# A nanobody against a response regulator receiver

The target is a response regulator receiver from Verrucomicrobiota.

Target sequence: MNTILLVEDDPACAAMLRTALNTFGHQVVLAPDGKQALRLFDPQSMNVAVVDLMMPEMDGMELIMRLQEREPGVRVIAMTGGGRGKPEAYLRMAERLGAVKSLAKPFPLEALRQAVGECLDA

Starting nanobody, numbered sequentially along the chain: QVQLVESGGGLVQPGGSLRLSCAASRSISDALMVGWYRQAPGKERESVASHYFIGEIIYADSVKGRFTISRDNAKNTVYLQMNSLKPEDTAVYYCTTYYSSDRRFSWGQGTQVTVSS

All structures and binding outcomes here are computational predictions, and none comes from an experiment.

## CDR3 near target E69

The first step, R104N, is predicted to be very harmful relative to the starting design, our initial template. In CDR3, R104 only grazes target E69, yet with asparagine there the complex cannot be modelled reliably. Losing a positive charge near the glutamate may matter, but so faint a contact does not explain so large an effect.

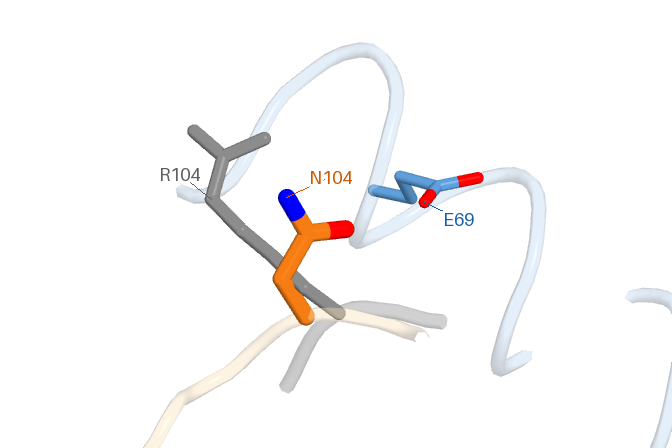
R104N is laid onto the template's pose near target E69, with the old side chain in gray, the new one in orange and target residues in blue. In every panel, a dashed line is a polar contact in that particular model; the description keeps to bonds found in a majority of the models.

## CDR2 and the surface around target M93

With I54T, computed binding hardly moves. The CDR2 isoleucine rests against A89 and M93 on a target helix. The more polar threonine keeps only M93, while binder Y52 picks up target L97. The A89 contact appears dispensable, and the template stays as it is.

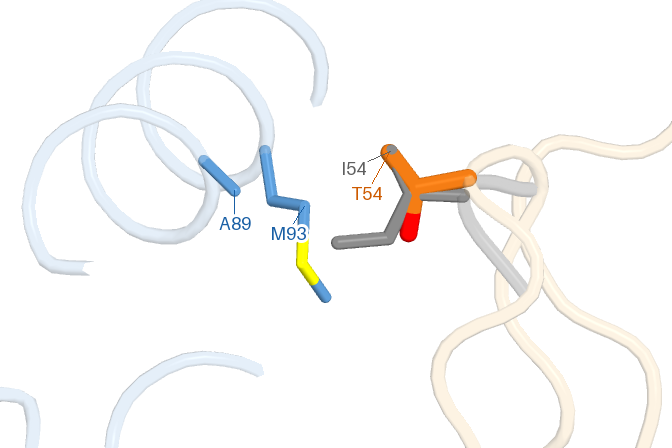
I54T is shown beside target A89 and M93.

Next door, F53M is predicted to be harmless, though no improvement. The phenylalanine lies against target M93 and R96, whereas methionine merely brushes them. Binder L32 gains a contact with M93, which may compensate. The template keeps F53.

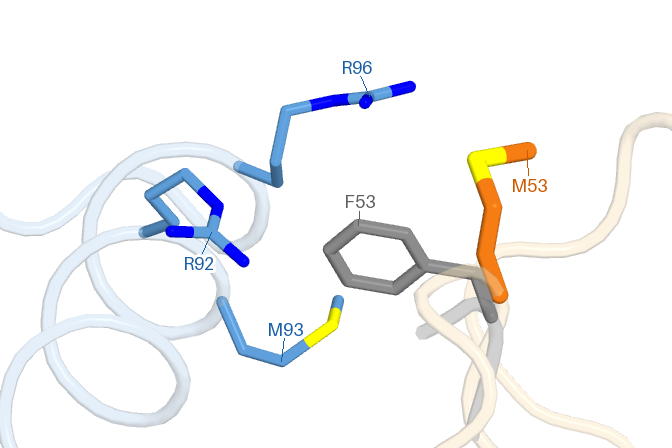
F53M is shown with target R92, M93 and R96.

I58S also leaves computed binding about level and is not adopted. This CDR2 isoleucine touches D59 in a target loop. Serine instead meets target M58 and hydrogen-bonds to its backbone, while binder I54 loses target A89. Trading packing for a polar contact seems to be an even exchange here.

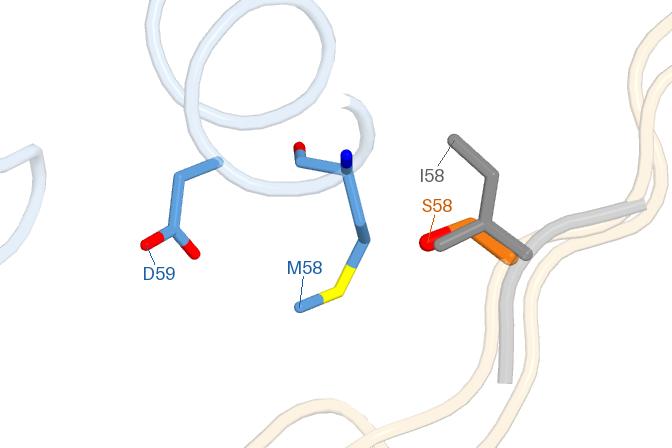
I58S is shown next to target M58 and D59.

The Y52F variant is predicted to bind far more weakly. In the template, this CDR2 tyrosine nestles among target M61, M65 and M93 and hydrogen-bonds to D59. Phenylalanine lacks only the hydroxyl, but the variant has no dependable pose. This suggests that the polar tip matters as well as the ring.

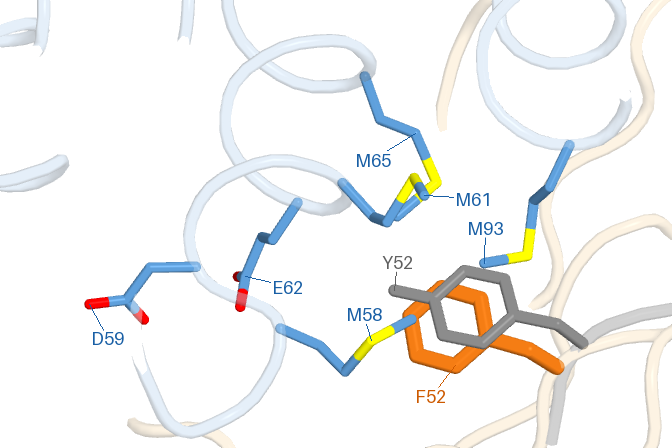
Y52F is shown among target D59, M61, M65 and M93.

## CDR2 and CDR3 along the target helices

F105V is computed to be strongly unfavorable. The CDR3 phenylalanine spreads across M65, R66 and E69 of one target helix, and its backbone hydrogen-bonds to E69. Valine preserves that bond, but its side chain reaches only M65. A hydrogen bond to the backbone of target L97 also passes from binder R103 to Y98. The smaller side chain probably covers too little of the helix.

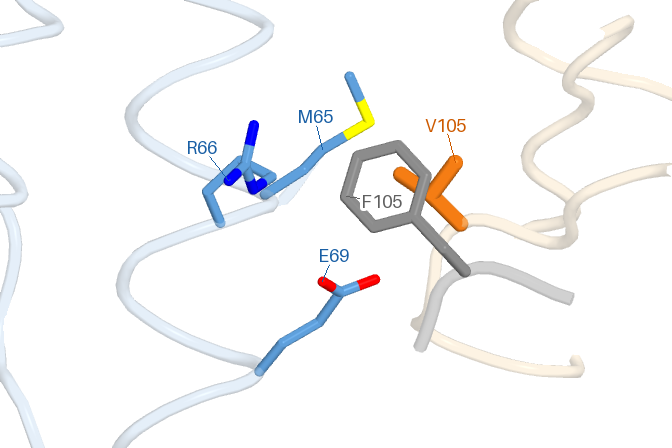
F105V is shown against target M65, R66 and E69.

Computed binding goes down sharply with Y52N. Asparagine still hydrogen-bonds to target D59 but gives up the tyrosine's contacts with the three methionines, and binder Y98 loses target L97. New contacts from binder M33, Y37 and I54 do not make up the difference. Read alongside Y52F, this suggests that neither a ring nor a hydrogen bond suffices alone.

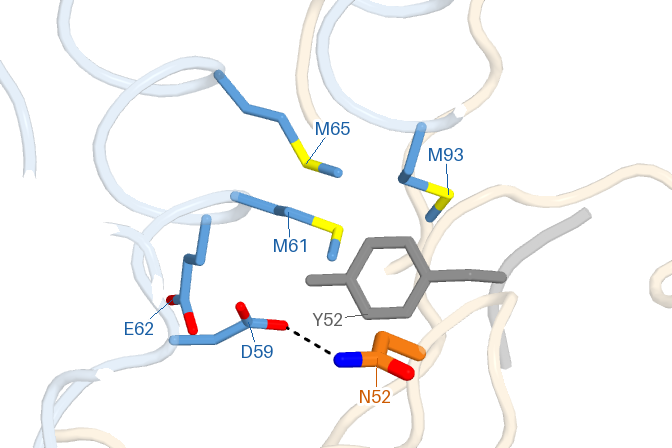
Y52N is shown with target D59, M61, M65 and M93.

F53Y is predicted to be severely harmful. It adds a hydroxyl to the ring that sits against target M93 and R96, and the resulting pose is too uncertain to interpret. Since methionine is tolerated here, the extra polarity or rigid length may be the trouble, though no contact confirms it.

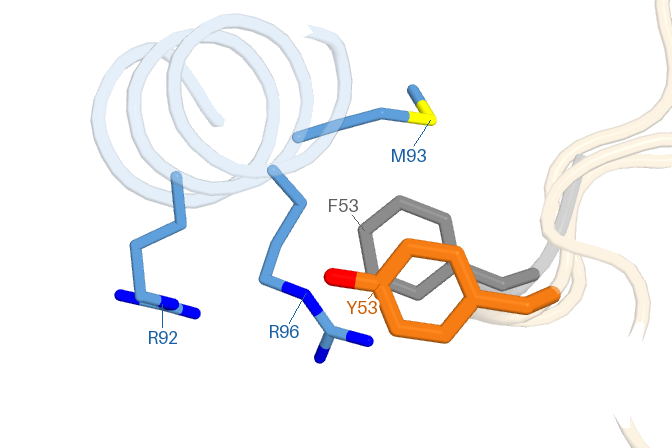
F53Y is shown near target R92, M93 and R96.

For Y98L, computed binding goes down steeply. This CDR3 tyrosine bridges the two target helices by touching M65 and L97. Leucine is hydrophobic but shorter and without a hydroxyl, and no reliable complex emerges. The tyrosine's reach may be what counts.

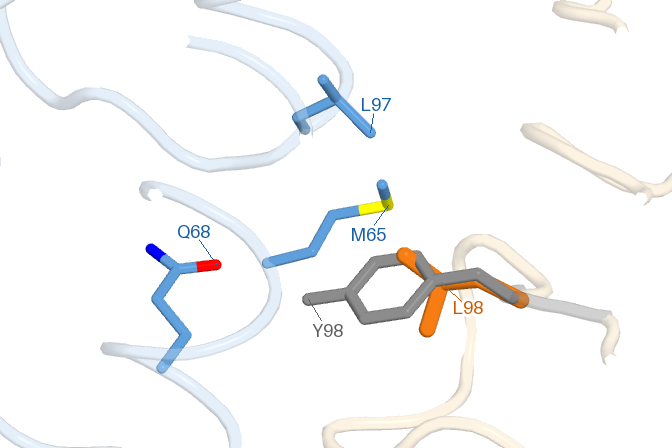
Y98L is laid onto the template's pose near target M65, Q68 and L97.

R104Y is computed to be highly unfavorable. A large aromatic replaces the arginine that skims target E69, and the nanobody cannot be placed with confidence. Both substitutions tried here remove the positive charge, which may be needed, although an effect on the shape of CDR3 is also possible.

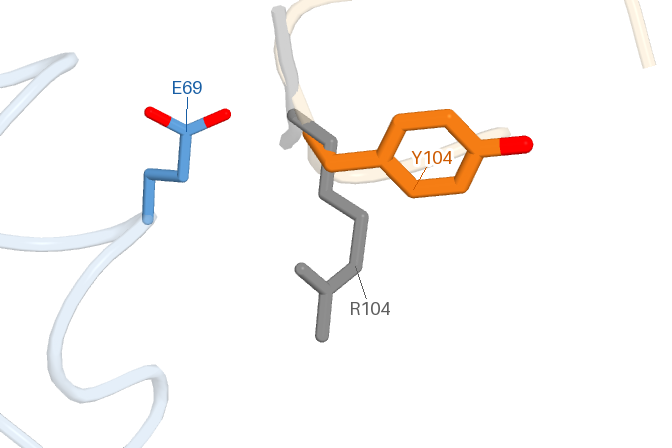
R104Y is laid onto the template's pose beside target E69.

R103K is predicted to be harmless, with no gain over the template. The CDR3 arginine hydrogen-bonds to the backbone of target L97. Lysine keeps the charge but drops that bond and only lightly touches target Q68 and E69. The bond thus looks expendable, though the template retains R103.

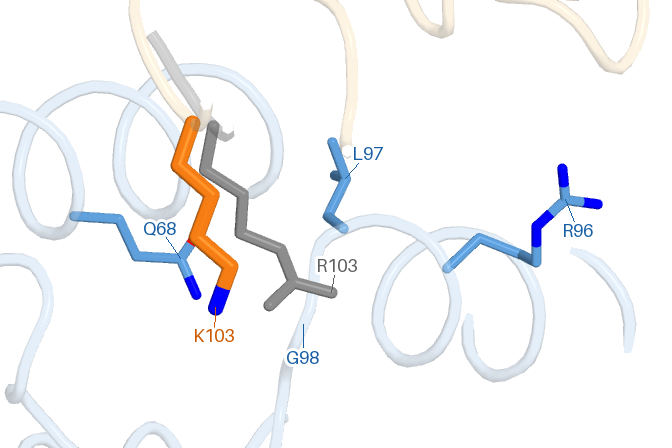
R103K is shown with target Q68, R96, L97 and G98.

With Y52W, the nanobody is predicted to bind much more weakly. Tryptophan offers a larger ring and a differently placed hydrogen-bond donor, and it yields no trustworthy pose. Across the three substitutions, the site between target D59 and the methionines appears to suit tyrosine's particular size and chemistry.

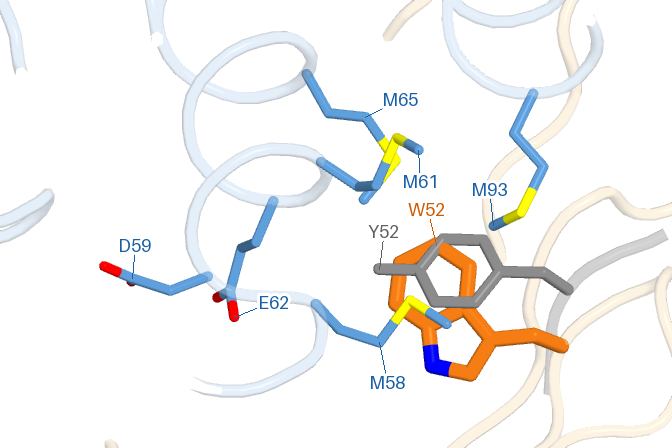
Y52W is shown among target D59, M61, M65 and M93.

## CDR2 near target Y90

E56L is predicted to be helpful. The CDR2 glutamate forms a salt bridge with target K86 and both touches and hydrogen-bonds to Y90. Leucine gives up the polar interactions but lies against both Y90 and M93. Around it, binder I54 moves from target A89 to R92, I58 reaches Y90, and Y98 gains a hydrogen bond to the backbone of M65. Binder L32 loses target R96, and F53 loses M93.

Exposed salt bridges often contribute little because water competes for both charges, so covering the nonpolar Y90 and M93 surface is plausibly the better bargain. The E56L design becomes the template.

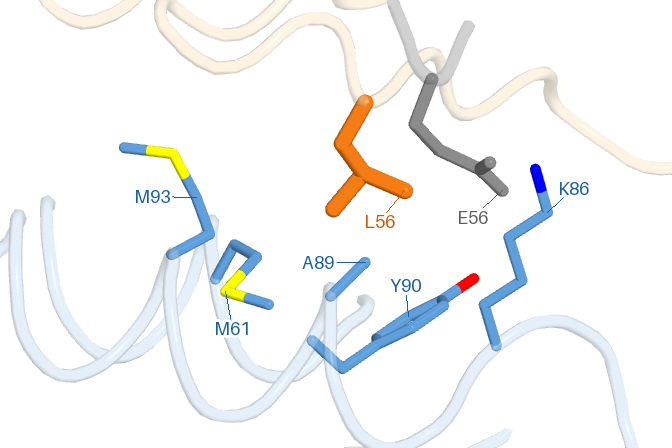
E56L is shown with target K86, Y90 and M93.

## CDR3 and CDR1 around target M65 and L97

On this template, R103K makes no appreciable difference to computed binding. The arginine now hydrogen-bonds to target Q68 as well as the L97 backbone. Lysine instead leans on Q68 and P72 and bonds to the P72 backbone. Binder L32 and I54 each gain a contact, while Y98 loses its bond to target M65. Either long, positive side chain seems acceptable, and R103 stays.

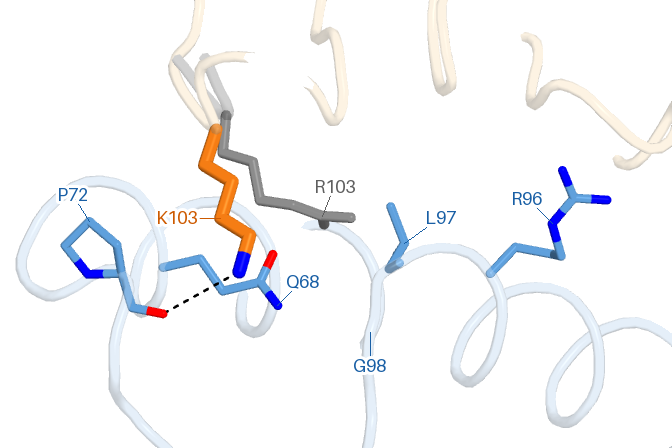
R103K is shown near target Q68, P72 and L97.

The F105S variant is predicted to bind more weakly. Serine keeps the backbone hydrogen bond to target E69 and adds another to that residue, but the ring's packing along M65, R66 and E69 disappears. The contacts that binder I54, I58 and Y98 gained with E56L also go, although L32 regains target R96 and Y98 touches L97. An extra hydrogen bond appears a poor substitute for broad coverage.

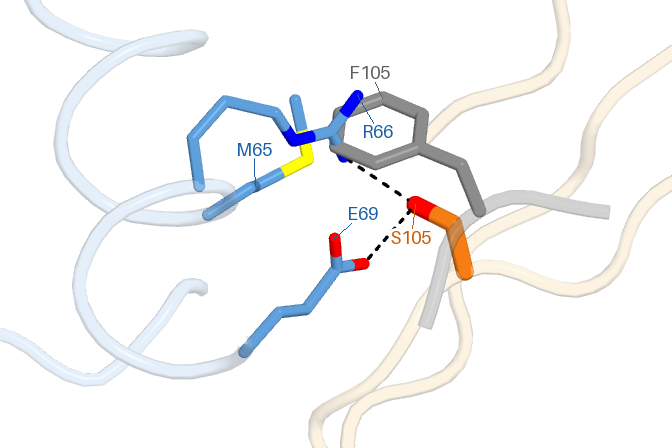
F105S is shown against target M65, R66 and E69.

L32W is computed to be very unfavorable. In the template, this CDR1 leucine touches only target L97, while tryptophan reaches M65, M93 and R96 too. Binder R103 also adds contacts. However, binder I54 loses target R92, I58 loses Y90, and Y98 loses its bond to M65. The bulky ring may disturb how the other loops sit, a reminder that more contacts at one residue need not improve the whole interface.

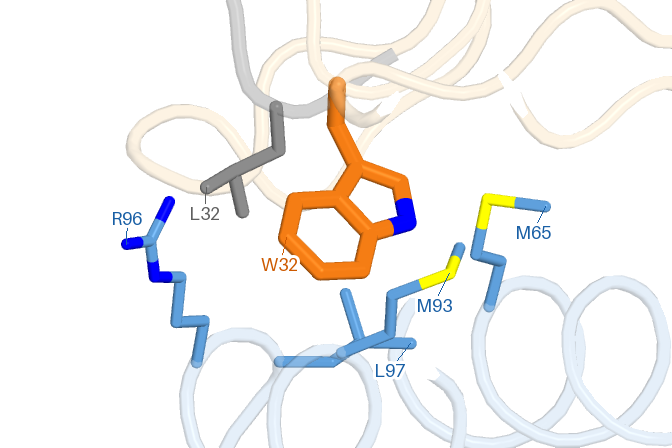
L32W is shown among target M65, M93, R96 and L97.

Computed binding goes down with F105I. Isoleucine holds only target M65, losing R66 and E69 along with the backbone hydrogen bond. Binder L32, Y52 and Y98 gain interactions, but I54, L56 and I58 each lose one on the target helix bearing Y90 and M93. Together with valine and serine, this suggests that the position needs the ring's broad face, and that hydrophobicity alone is insufficient.

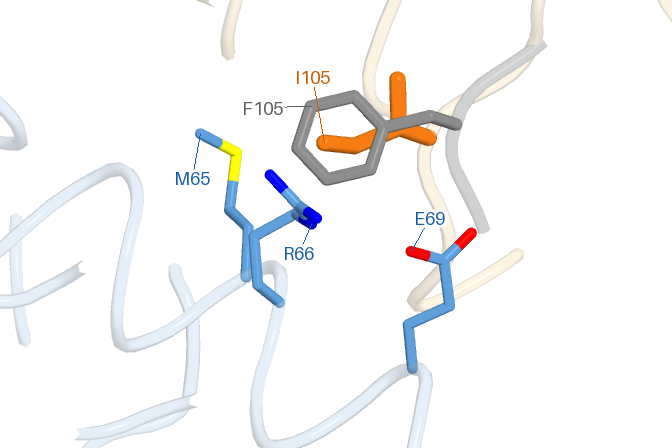
F105I is shown with target M65, R66 and E69.

## CDR2 near target R96

F53I is computed to be favorable. In the E56L template, the phenylalanine touches only target R96. Isoleucine keeps that contact and restores the one with M93. A compact, branched, nonpolar side chain may fit here better than a ring or a flexible methionine, although methionine and tyrosine were tried only before E56L. The mutation is carried forward.

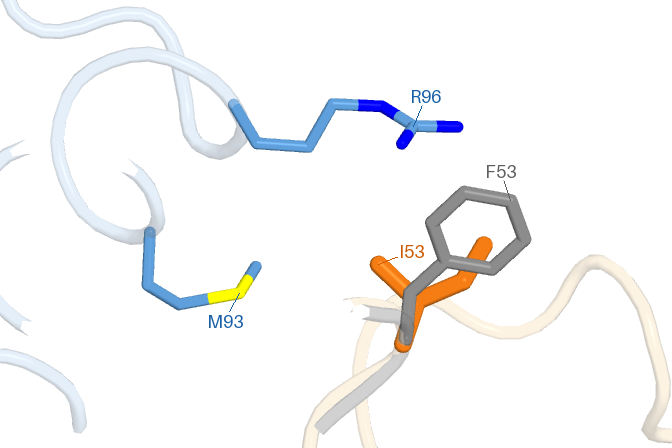
F53I is shown beside target M93 and R96.

## The interface as a whole

The best design is F53I/E56L, which is predicted to bind far more tightly than the starting nanobody and has a confidently modelled interface.

Final sequence: QVQLVESGGGLVQPGGSLRLSCAASRSISDALMVGWYRQAPGKERESVASHYIIGLIIYADSVKGRFTISRDNAKNTVYLQMNSLKPEDTAVYYCTTYYSSDRRFSWGQGTQVTVSS

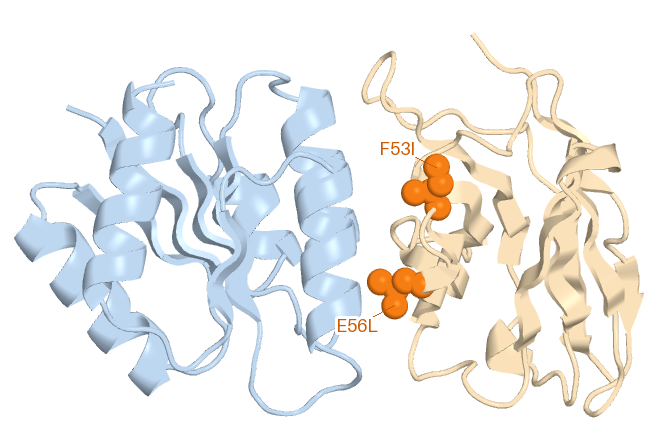
The final complex shows the target in pale blue and the nanobody in pale orange, with the side chains that differ from the start as orange spheres.

The predictions favor nonpolar coverage of the target's methionine-rich helical face. Around target Y90, M93 and R96, they prefer aliphatic side chains: isoleucine at binder position 53 and leucine at 56, even at the cost of a salt bridge. Target M65 is surrounded by binder M33 and three aromatics, Y52, Y98 and F105, and every replacement tried for those aromatics lowers computed binding. Y52 is retained as a tyrosine with good reason, although its hydrogen bond to target D59 is absent from the final model, leaving the hydroxyl's role uncertain. Binder Y37, never varied, hydrogen-bonds to target E62.

Near target Q68 and E69, the predictions favor keeping arginine at binder position 104 and accept arginine or lysine at 103. Binder positions 54 and 58 tolerate small polar residues, at least in the starting design. The changes to avoid are shrinking the aromatics at 52, 98 and 105, putting tryptophan at 32 or 52, placing tyrosine at 53, and removing either the hydroxyl of Y52 or the charge of R104.